Nanobody variants against a DPANN archaeal glucose-6-phosphate isomerase

Target sequence: MTDYKSTIRKFEKGYEKKGTRKLKDIKDRFIDGKEVENILKEEGNLEVYETFTKSFSPMKLTLTVVNPGKVGKEFYLTKGHVHKNRTPEFYILLEGMGSLVLQKAGKSKEVKLKKGKIALISEGWAHRLTNTGRKKLKVLTIYHENSKPDYNLKFKKRITKK

Starting nanobody (VHH) sequence: QVQLQESGGGLEQPGGSLRLSCATSGVTSMLLSIGWYRQAPGKQRELVATFYESGPPKYADFVEGRFTISRDNAKNTVYLQMNGLRPEDTAVYYCHAMNLVLERLSLSNYWGQGTQVTVSS

This is the structural model for those sequences.
């Protein structure tokens, strides 16, 4: 069994660019906006996920770390995007449990991530990561350095605890 | 270790055809992509066509349907069929492979020596 813990820690310390998304930053991505406001009042502007990026020209590697949590029944998720310049993206599960929500031309599907497997996001598919587990979800993404994300979209499919 | 060897370049007339070959060896289980780049004099190296680990191949816009990438896994060879050649296709064509190294969360890039394609006007 391959243990990535030390390698992940080195990546988190050796990044070139770090991003952080807190609950307020992505409030409109959750179905229950009223519950987001309740959480903001009672618990504060909780961190939902971080990204750590390094360049390996012509590609970039981003480690995405999504905290466990929910807004109502809806699991914590990433903002989600599609590439304007129609480039693919690779997803590799390192730790935790999660799913990708994929969407193209009004059709949606969920792909459960499996450790040791590479998930390819084909050109034109909007994609969003969801943490369905009780621990931090750590996913490595690989994409072309010239990728242009478009965040101006809404996802139809939601991942909730039943 | 990954090794890439190109062949099939040469001199051609506009509208002609060439087929480039890239013999591969030492490919690891975490191959993310394998394909072709080109570099014309005074220009930056640019993607022509590539296979990703899965899904359909990707072509640069300037290909305009003239080139086709294919592979023969039994021969460990990747091909670029180039039809409708134009003078602006003149360049050194490079085979390129990219592997993910999970133990380091890094990428390794491998390049061939290049093969010259010249399209006379």
């Amino acid at each position: 069994m391959t243990d990535y813990k030390s390698t992940i820690r080195k990546f988190e310390k050796g990044y070139e660019k770090k991003g952080t998304r807190k609950l307020k930053d992505i409030k409109d991505r959750f179905i229950d906006g009223k519950e987001v406001e309740n959480i903001l009042k009672e618990e504060g502007n909780l961190e939902v996920y971080e990204t750590f990026t390094k360049s390996f020209s012509p590609m970039k590697l981003t480690l995405t770390v999504v905290n466990p949590g929910k807004v109502g029944k809806e699991f914590y998720l990433t903002k989600g995007h599609v590439h304007k310049n129609r480039t693919p993206e690779f997803y590799i599960l390192l730790e935790g449990m999660g799913s990708l929500v994929l969407q193209k031309a009004g059709k949606s599907k969920e792909v459960k991530l499996k450790k040791g497997k590479i998930a390819l996001i084909s050109e034109g598919w909007a994609h969003r990561l969801t943490n369905t587990g009780r621990k931090k979800l750590k996913v490595l993404t690989i994409y072309h350095e010239n990728s242009k994300p478009d965040y101006n979209l809404k996802f139809k499919k939601r991942i909730t605890k039943k | 270790q990954v090794q890439l060897q190109e062949s099939g370049g040469g001199l051609e007339q506009p509208g002609g055809s060439l087929r480039l070959s890239c013999a591969t060896s030492g490919v690891t289980s975490m191959l993310l992509s394998i394909g072709w780049y080109r570099q014309a004099p005074g220009k930056q190296r640019e993607l022509v066509a590539t296979f990703y680990e899965s899904g359909p191949p990707k072509y640069a816009d300037f290909v305009e349907g003239r080139f086709t990438i294919s592979r023969d896994n039994a021969k460990n060879t990747v091909y670029l069929q180039m039809n409708g050649l134009r003078p602006e296709d003149t360049a050194v064509y490079y085979c390129h492979a990219m592997n993910l190294v999970l133990e380091r969360l890094s990428l390794s890039n491998y390049w061939g020596q290049g093969t010259q394609v010249t399209v006379s006007s």

The site centered on a hydrophobic strand surface of the target (Phe56, Met59, Leu61, Phe90, Ile92, Leu140, Ile142), bordered by loops and a helix carrying Tyr4, Thr7 and Phe11. The nanobody met it with all three CDRs. Numbering is sequential along each chain, and every replacement was in the binder. All structures and binding effects were computational predictions, with no experimental measurement behind them.

1. Leu105 in CDR3, which packed against target Thr7, Ile8, Phe11 and Leu94, was changed to Val. Predicted binding was essentially unchanged, and the starting design remained the parent sequence. Val kept target Thr7 and Phe11, suggesting that leucine's extra reach was dispensable.

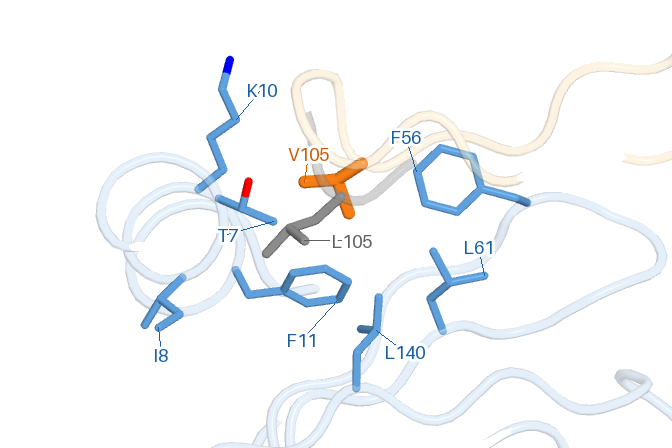
Binder Leu105 to Val near target Thr7, Ile8 and Phe11, with the old side chain gray, the new one orange and target residues blue. Only one of the repeated predictions is pictured each time, with dashes for its possible hydrogen bonds; only those that persist from model to model count as bonds in the text.

2. Ser54 to Val (CDR2) was paired with Leu107 to Val (CDR3). Ser54 had grazed target Leu120, while Leu107 lay against target Phe56, Met59, Leu61 and Ile142. The variant ranked worse. Val54 found new partners, including target Pro88 and Phe90, but Val107 reached only Phe56 and Leu61, possibly leaving that hydrophobic patch underfilled.

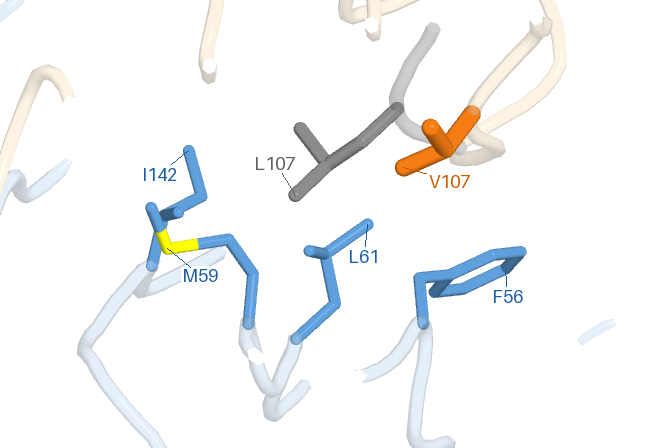
Binder Leu107 to Val beside target Phe56, Met59, Leu61 and Ile142.

3. Ser33 to Ile (CDR1), Glu53 to Gly (CDR2) and Leu107 to Phe came together. Ser33 had no consistent partner, Glu53 brushed target Phe90 and Ile118, and Leu107 covered the patch around target Leu61. Predicted affinity increased greatly, and this became the parent sequence. Ile33 packed against target Met59 and Phe90, Phe107 exchanged target Met59 for Leu140, and Gly53 stayed marginal. Fuller burial of nonpolar surface probably helped, though no single replacement could be credited.

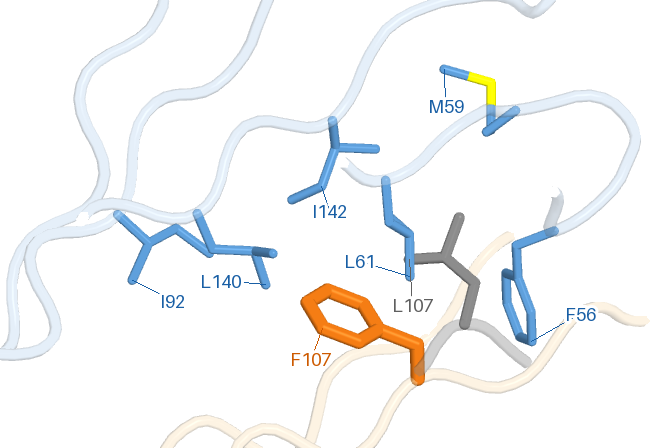
Binder Leu107 to Phe among target Phe56, Leu61, Leu140 and Ile142.

4. Asn109 in CDR3 was changed to Arg. It had hydrogen-bonded to the backbone of target Phe56 and Ser57 and leaned on Phe56. Predicted binding was much weaker. Arg retained only the Ser57 bond, so the short amide seemed better matched to this stretch of backbone than a long, charged side chain.

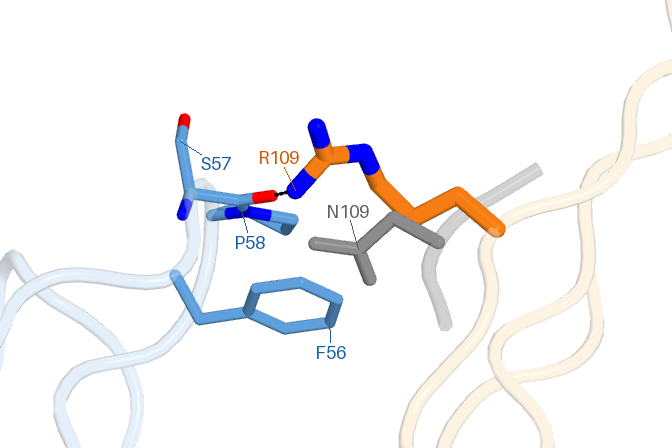
Binder Asn109 to Arg beside target Phe56, Ser57 and Pro58.

5. Leu32 to Tyr (CDR1) accompanied Ser108 to Leu (CDR3). Leu32 had rested on target Phe90, and Ser108 had skimmed target Phe56. The result was a predicted loss. Tyr32 lay against target Ile118 instead, while Leu108 remained peripheral, so the added bulk apparently bought little useful packing.

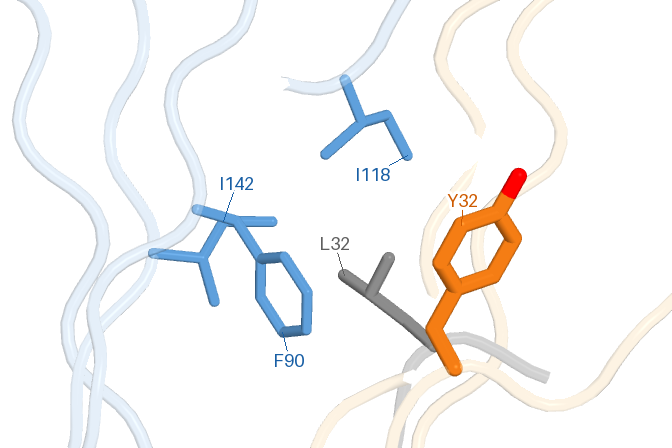
Binder Leu32 to Tyr near target Phe90, Ile118 and Ile142.

6. Ile33 to Ser was combined with Met98 to Gln and Glu103 to Arg, both in CDR3. Ile33 had covered target Met59 and Phe90, Met98 met target Phe56, Met59 and Ile142, and Glu103 grazed target Thr2 and Tyr4. The variant ranked far worse. No reliable binding mode emerged, perhaps because polar groups now faced the hydrophobic center.

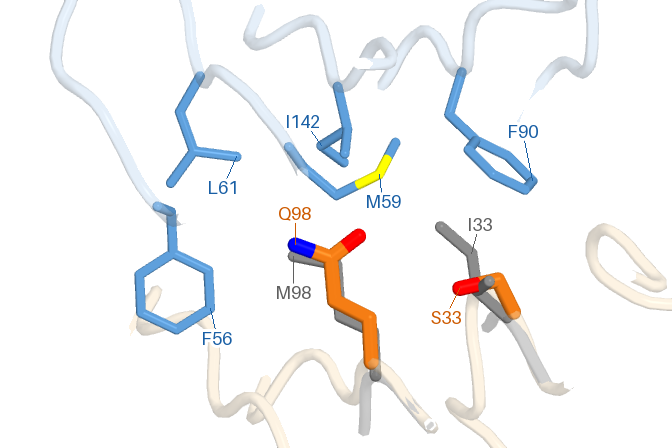
Binder Met98 to Gln and Ile33 to Ser, overlaid on the parent pose near target Phe56, Met59 and Phe90.

7. Gly53 to Gln and Arg104 to Lys (CDR3) altered residues that only brushed target Phe90 and Thr7, respectively. Predicted affinity decreased. Gln53 packed against Phe90 and Lys104 stayed marginal, contacts that did not explain the decline.

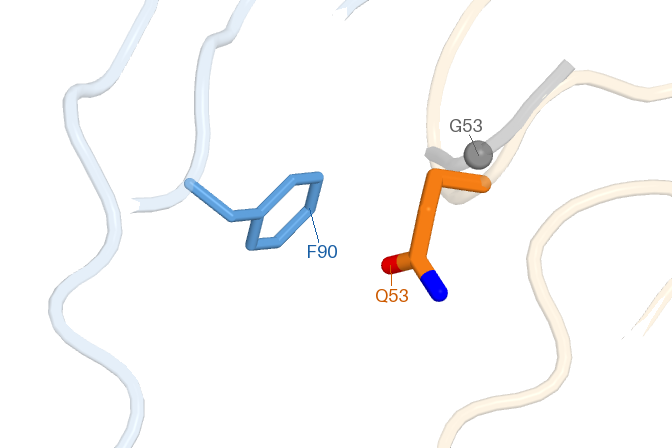
Binder Gly53 to Gln beside target Phe90, with the parent overlaid on the variant pose.

8. Leu32 to His and Ile33 to Arg replaced neighbors that both contacted target Phe90, with Ile33 also on target Met59. The pair was predicted to be severely damaging. The nanobody could not be placed with confidence, plausibly because this surface offered no compensation for burying a charge.

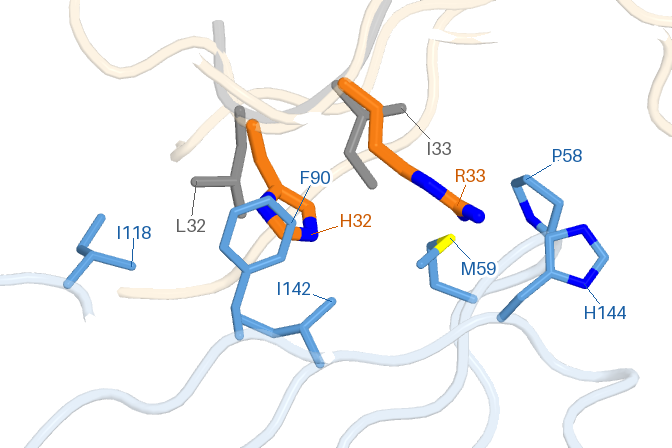
Binder Leu32 to His and Ile33 to Arg, overlaid on the parent pose near target Met59 and Phe90.

9. Tyr52 to Phe (CDR2) was joined by Leu102 to Phe (CDR3). Tyr52 had contacted target Pro88, Phe90 and Leu120. Leu102 met target Ile92 and Gly116, with a backbone hydrogen bond to target Tyr4. Both were predicted to be tolerated together, and the parent sequence stayed. Phe52 traded Leu120 for target Met59, and Phe102 added target Ile118. The tyrosine hydroxyl appeared unnecessary.

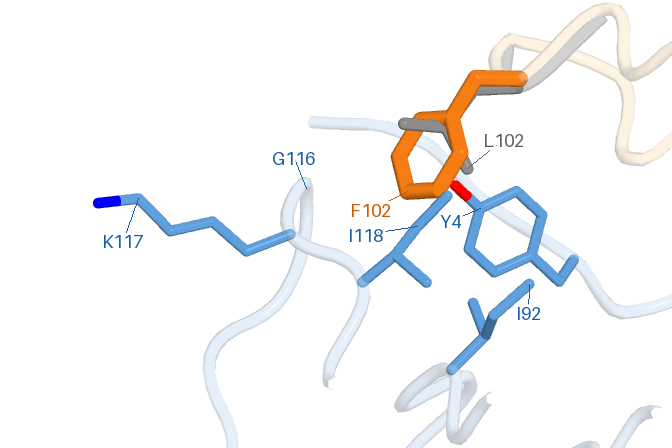
Binder Leu102 to Phe near target Tyr4, Ile92, Gly116 and Ile118.

10. Ile33 to His and Ser108 to Asn changed the residue covering target Met59 and Phe90 and the one skimming target Phe56. A large predicted loss followed. The nanobody shifted, neither new residue held a consistent contact, and binder Met98 left target Phe56 and Met59. Ile33 may have helped seat the neighboring CDR3.

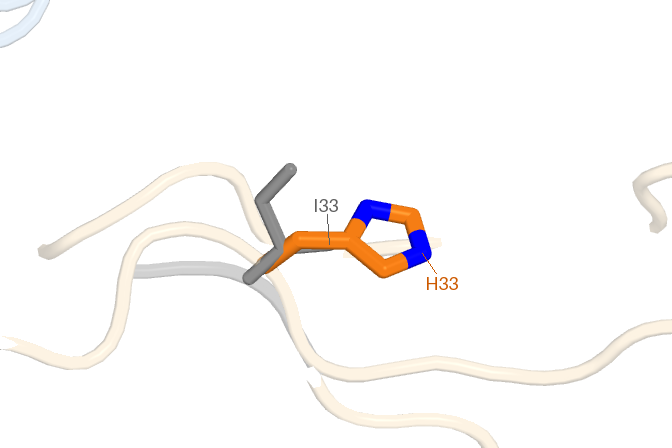
Binder Ile33 to His, with the parent overlaid on the variant pose.

11. Leu102, lying against target Ile92 and Gly116, was changed to Phe alone. The ranking was about the same, so the parent sequence was kept. Phe preserved the backbone bond to target Tyr4 and added target Lys117 and Ile118, suggesting spare room at this edge but little reward for filling it.

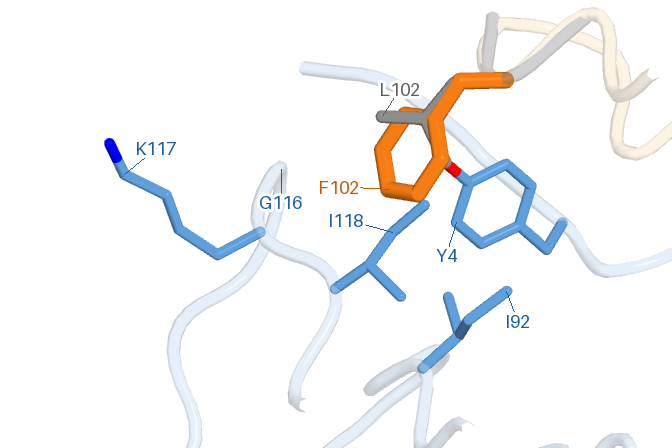
Binder Leu102 to Phe beside target Ile92, Gly116, Lys117 and Ile118.

12. Ile33 to Tyr came with Leu100 to Phe (CDR3). Ile33 had sat on target Met59 and Phe90, whereas Leu100 only grazed target Ile92 and Ile118. Predicted affinity fell sharply. Tyr33 kept Phe90 and hydrogen-bonded to target His144, and Phe100 packed against target Leu61, Ile92, Leu140 and Ile142. However, the pose moved and binder Met98 lost target Phe56 and Met59, so the rings may have displaced existing packing.

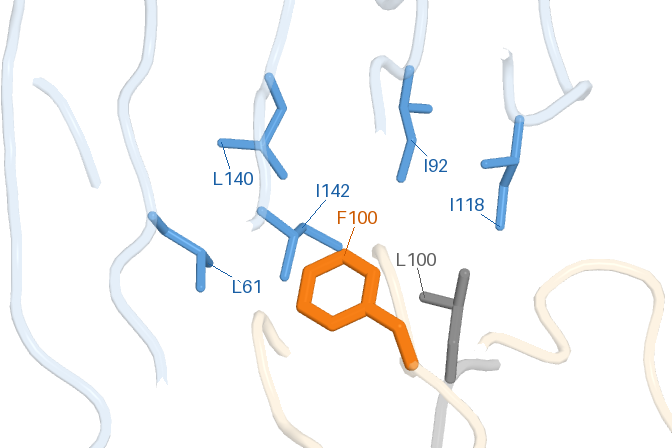
Binder Leu100 to Phe among target Leu61, Ile92, Leu140 and Ile142.

13. Met98, in contact with target Phe56, Met59 and Ile142, was changed to Phe. Predicted binding was stronger, and the variant became the parent sequence. The partners were unchanged, but a rigid ring probably filled the same hydrophobic space better than flexible methionine.

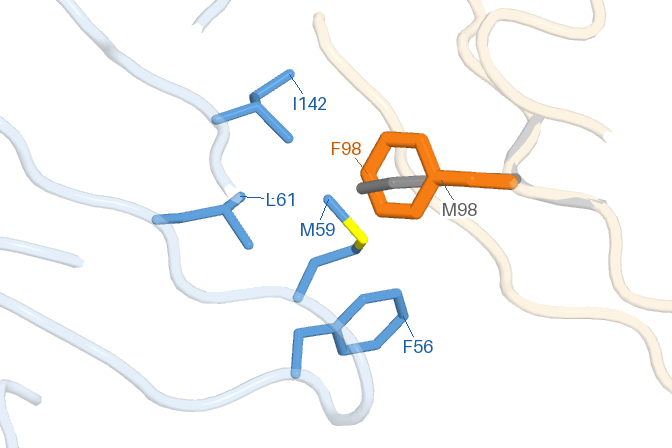
Binder Met98 to Phe among target Phe56, Met59, Leu61 and Ile142.

14. Ile33 to Ala and Phe98 to Gln replaced residues that shared target Met59 and between them covered target Phe56, Phe90 and Ile142. This ranked far worse. Neither new side chain had a lasting partner, and in the shifted pose binder Tyr37 lost target Pro58 and His144. A small residue and a polar one seemed unable to anchor the center.

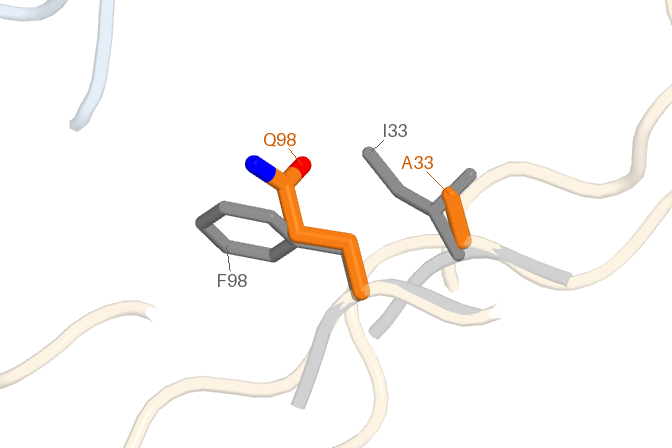
Binder Phe98 to Gln and Ile33 to Ala, with the parent overlaid on the variant pose.

15. Tyr52 to Met, Leu100 to Tyr and Asn109 to Val were made together. Tyr52 had packed against target Pro88 and Phe90, Leu100 brushed target Ile92 and Ile118, and Asn109 bonded to the backbone of target Phe56 and Ser57. Predicted binding weakened greatly. Tyr100 gained packing on Ile92 and Ile118, but Met52 gave up Phe90 for target His144, and Val109 could not form the side-chain hydrogen bonds. Either loss could have contributed.

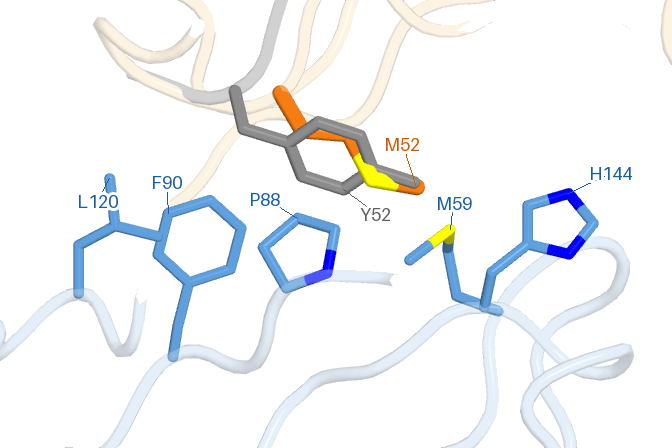
Binder Tyr52 to Met near target Pro88, Phe90 and His144.

16. Met30 to Ser (CDR1) was paired with Glu103 to Pro. Met30 had rested on target Ile118, and Glu103 had grazed target Thr2 and Tyr4. The pair was predicted to be advantageous and entered the parent sequence. Both new residues were peripheral. Binder Leu31 took over target Phe90 from Leu32, Leu100 gained target Ile142, and Phe98 traded target Phe56 for Leu61, while Leu102 lost its bond to Tyr4. Proline may have stiffened CDR3, but the contacts gave no clear explanation.

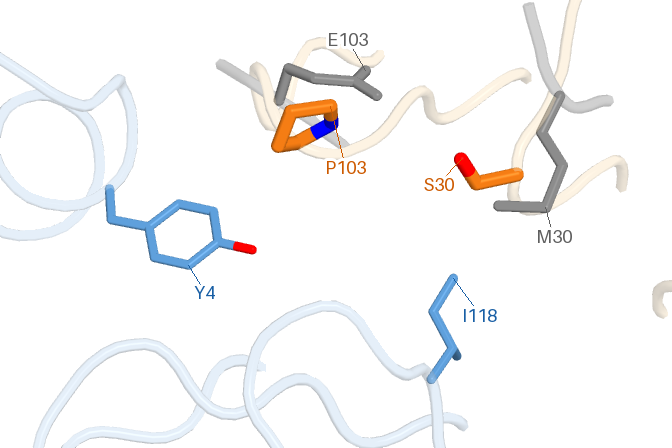
Binder Glu103 to Pro and Met30 to Ser near target Tyr4 and Ile118.

17. Leu31 to Asp (CDR1) accompanied Lys58 to Leu (CDR2). Leu31 had contacted target Phe90, while Lys58 formed a salt bridge with target Glu123 and hydrogen bonds to the backbone of target Asn85 and Arg86. Predicted affinity decreased steeply. Asp31 lay against target Ile118 and Leu58 against target Thr87. Losing the polar anchor and placing a charge by nonpolar surface were both plausible causes.

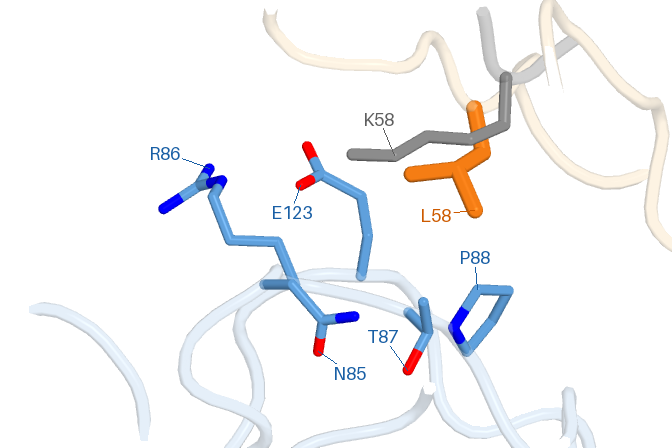
Binder Lys58 to Leu near target Asn85, Arg86, Thr87 and Glu123.

18. Phe98 to Val was combined with Leu102 to His. Phe98 had packed against target Met59, Leu61 and Ile142, and Leu102 against target Tyr4, Gly116 and Ile118. The variant ranked worse. Val98 scarcely reached the surface and His102 had no consistent partner, suggesting that one was too short and the other too polar.

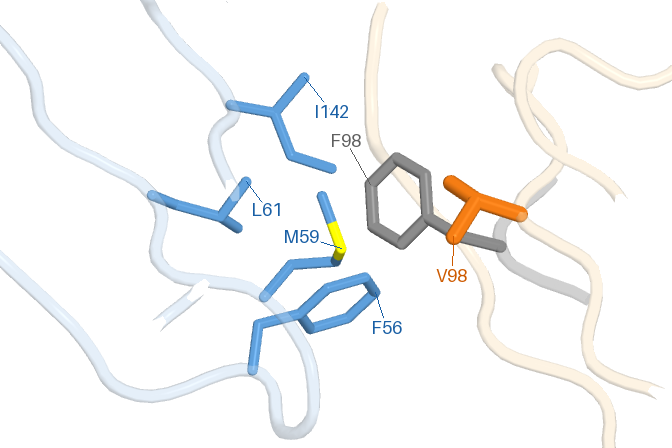
Binder Phe98 to Val near target Phe56, Met59, Leu61 and Ile142.

The best design was variant 16, carrying Ser30, Ile33, Gly53, Phe98, Pro103 and Phe107. It ranked far above the start, with a confidently predicted interface.

Final sequence: QVQLQESGGGLEQPGGSLRLSCATSGVTSSLLIIGWYRQAPGKQRELVATFYGSGPPKYADFVEGRFTISRDNAKNTVYLQMNGLRPEDTAVYYCHAFNLVLPRLSFSNYWGQGTQVTVSS

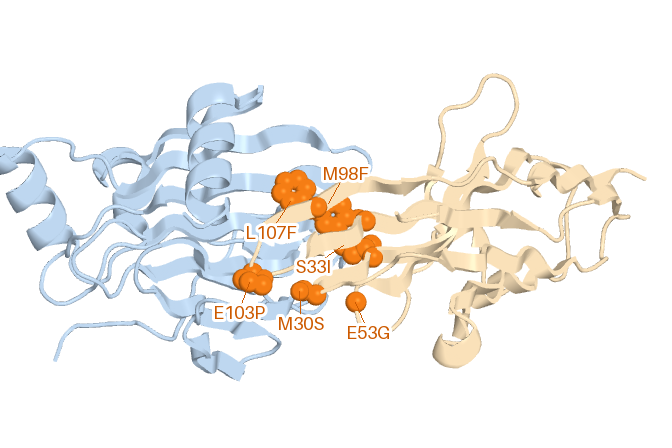
The final complex, with the target pale blue, the binder pale orange and side chains differing from the start as orange spheres.

Overall, the predictions favored a well-fitted hydrophobic center with polar anchors at its rim. In the binder, that meant Ile33 over target Met59 and Phe90, Phe98 over target Met59, Leu61 and Ile142, and Phe107 against target Phe56 and Leu61. Of these, only Phe98 was isolated as a gain. At the rim, they favored Asn109 for the target's Phe56 and Ser57 backbone and, less certainly, Lys58 for target Glu123. Binder framework residues Tyr37 and Trp111 added packing on target Pro58.

Binder position 52 accepted Tyr or Phe, 102 Leu or Phe, and 105 Leu or Val. The predictions disfavored Arg at 109 and combinations that replaced Ile33, put small or polar residues at 98, shortened 107 or placed aromatic rings at 100. Additional contacts alone did not ensure stronger predicted binding.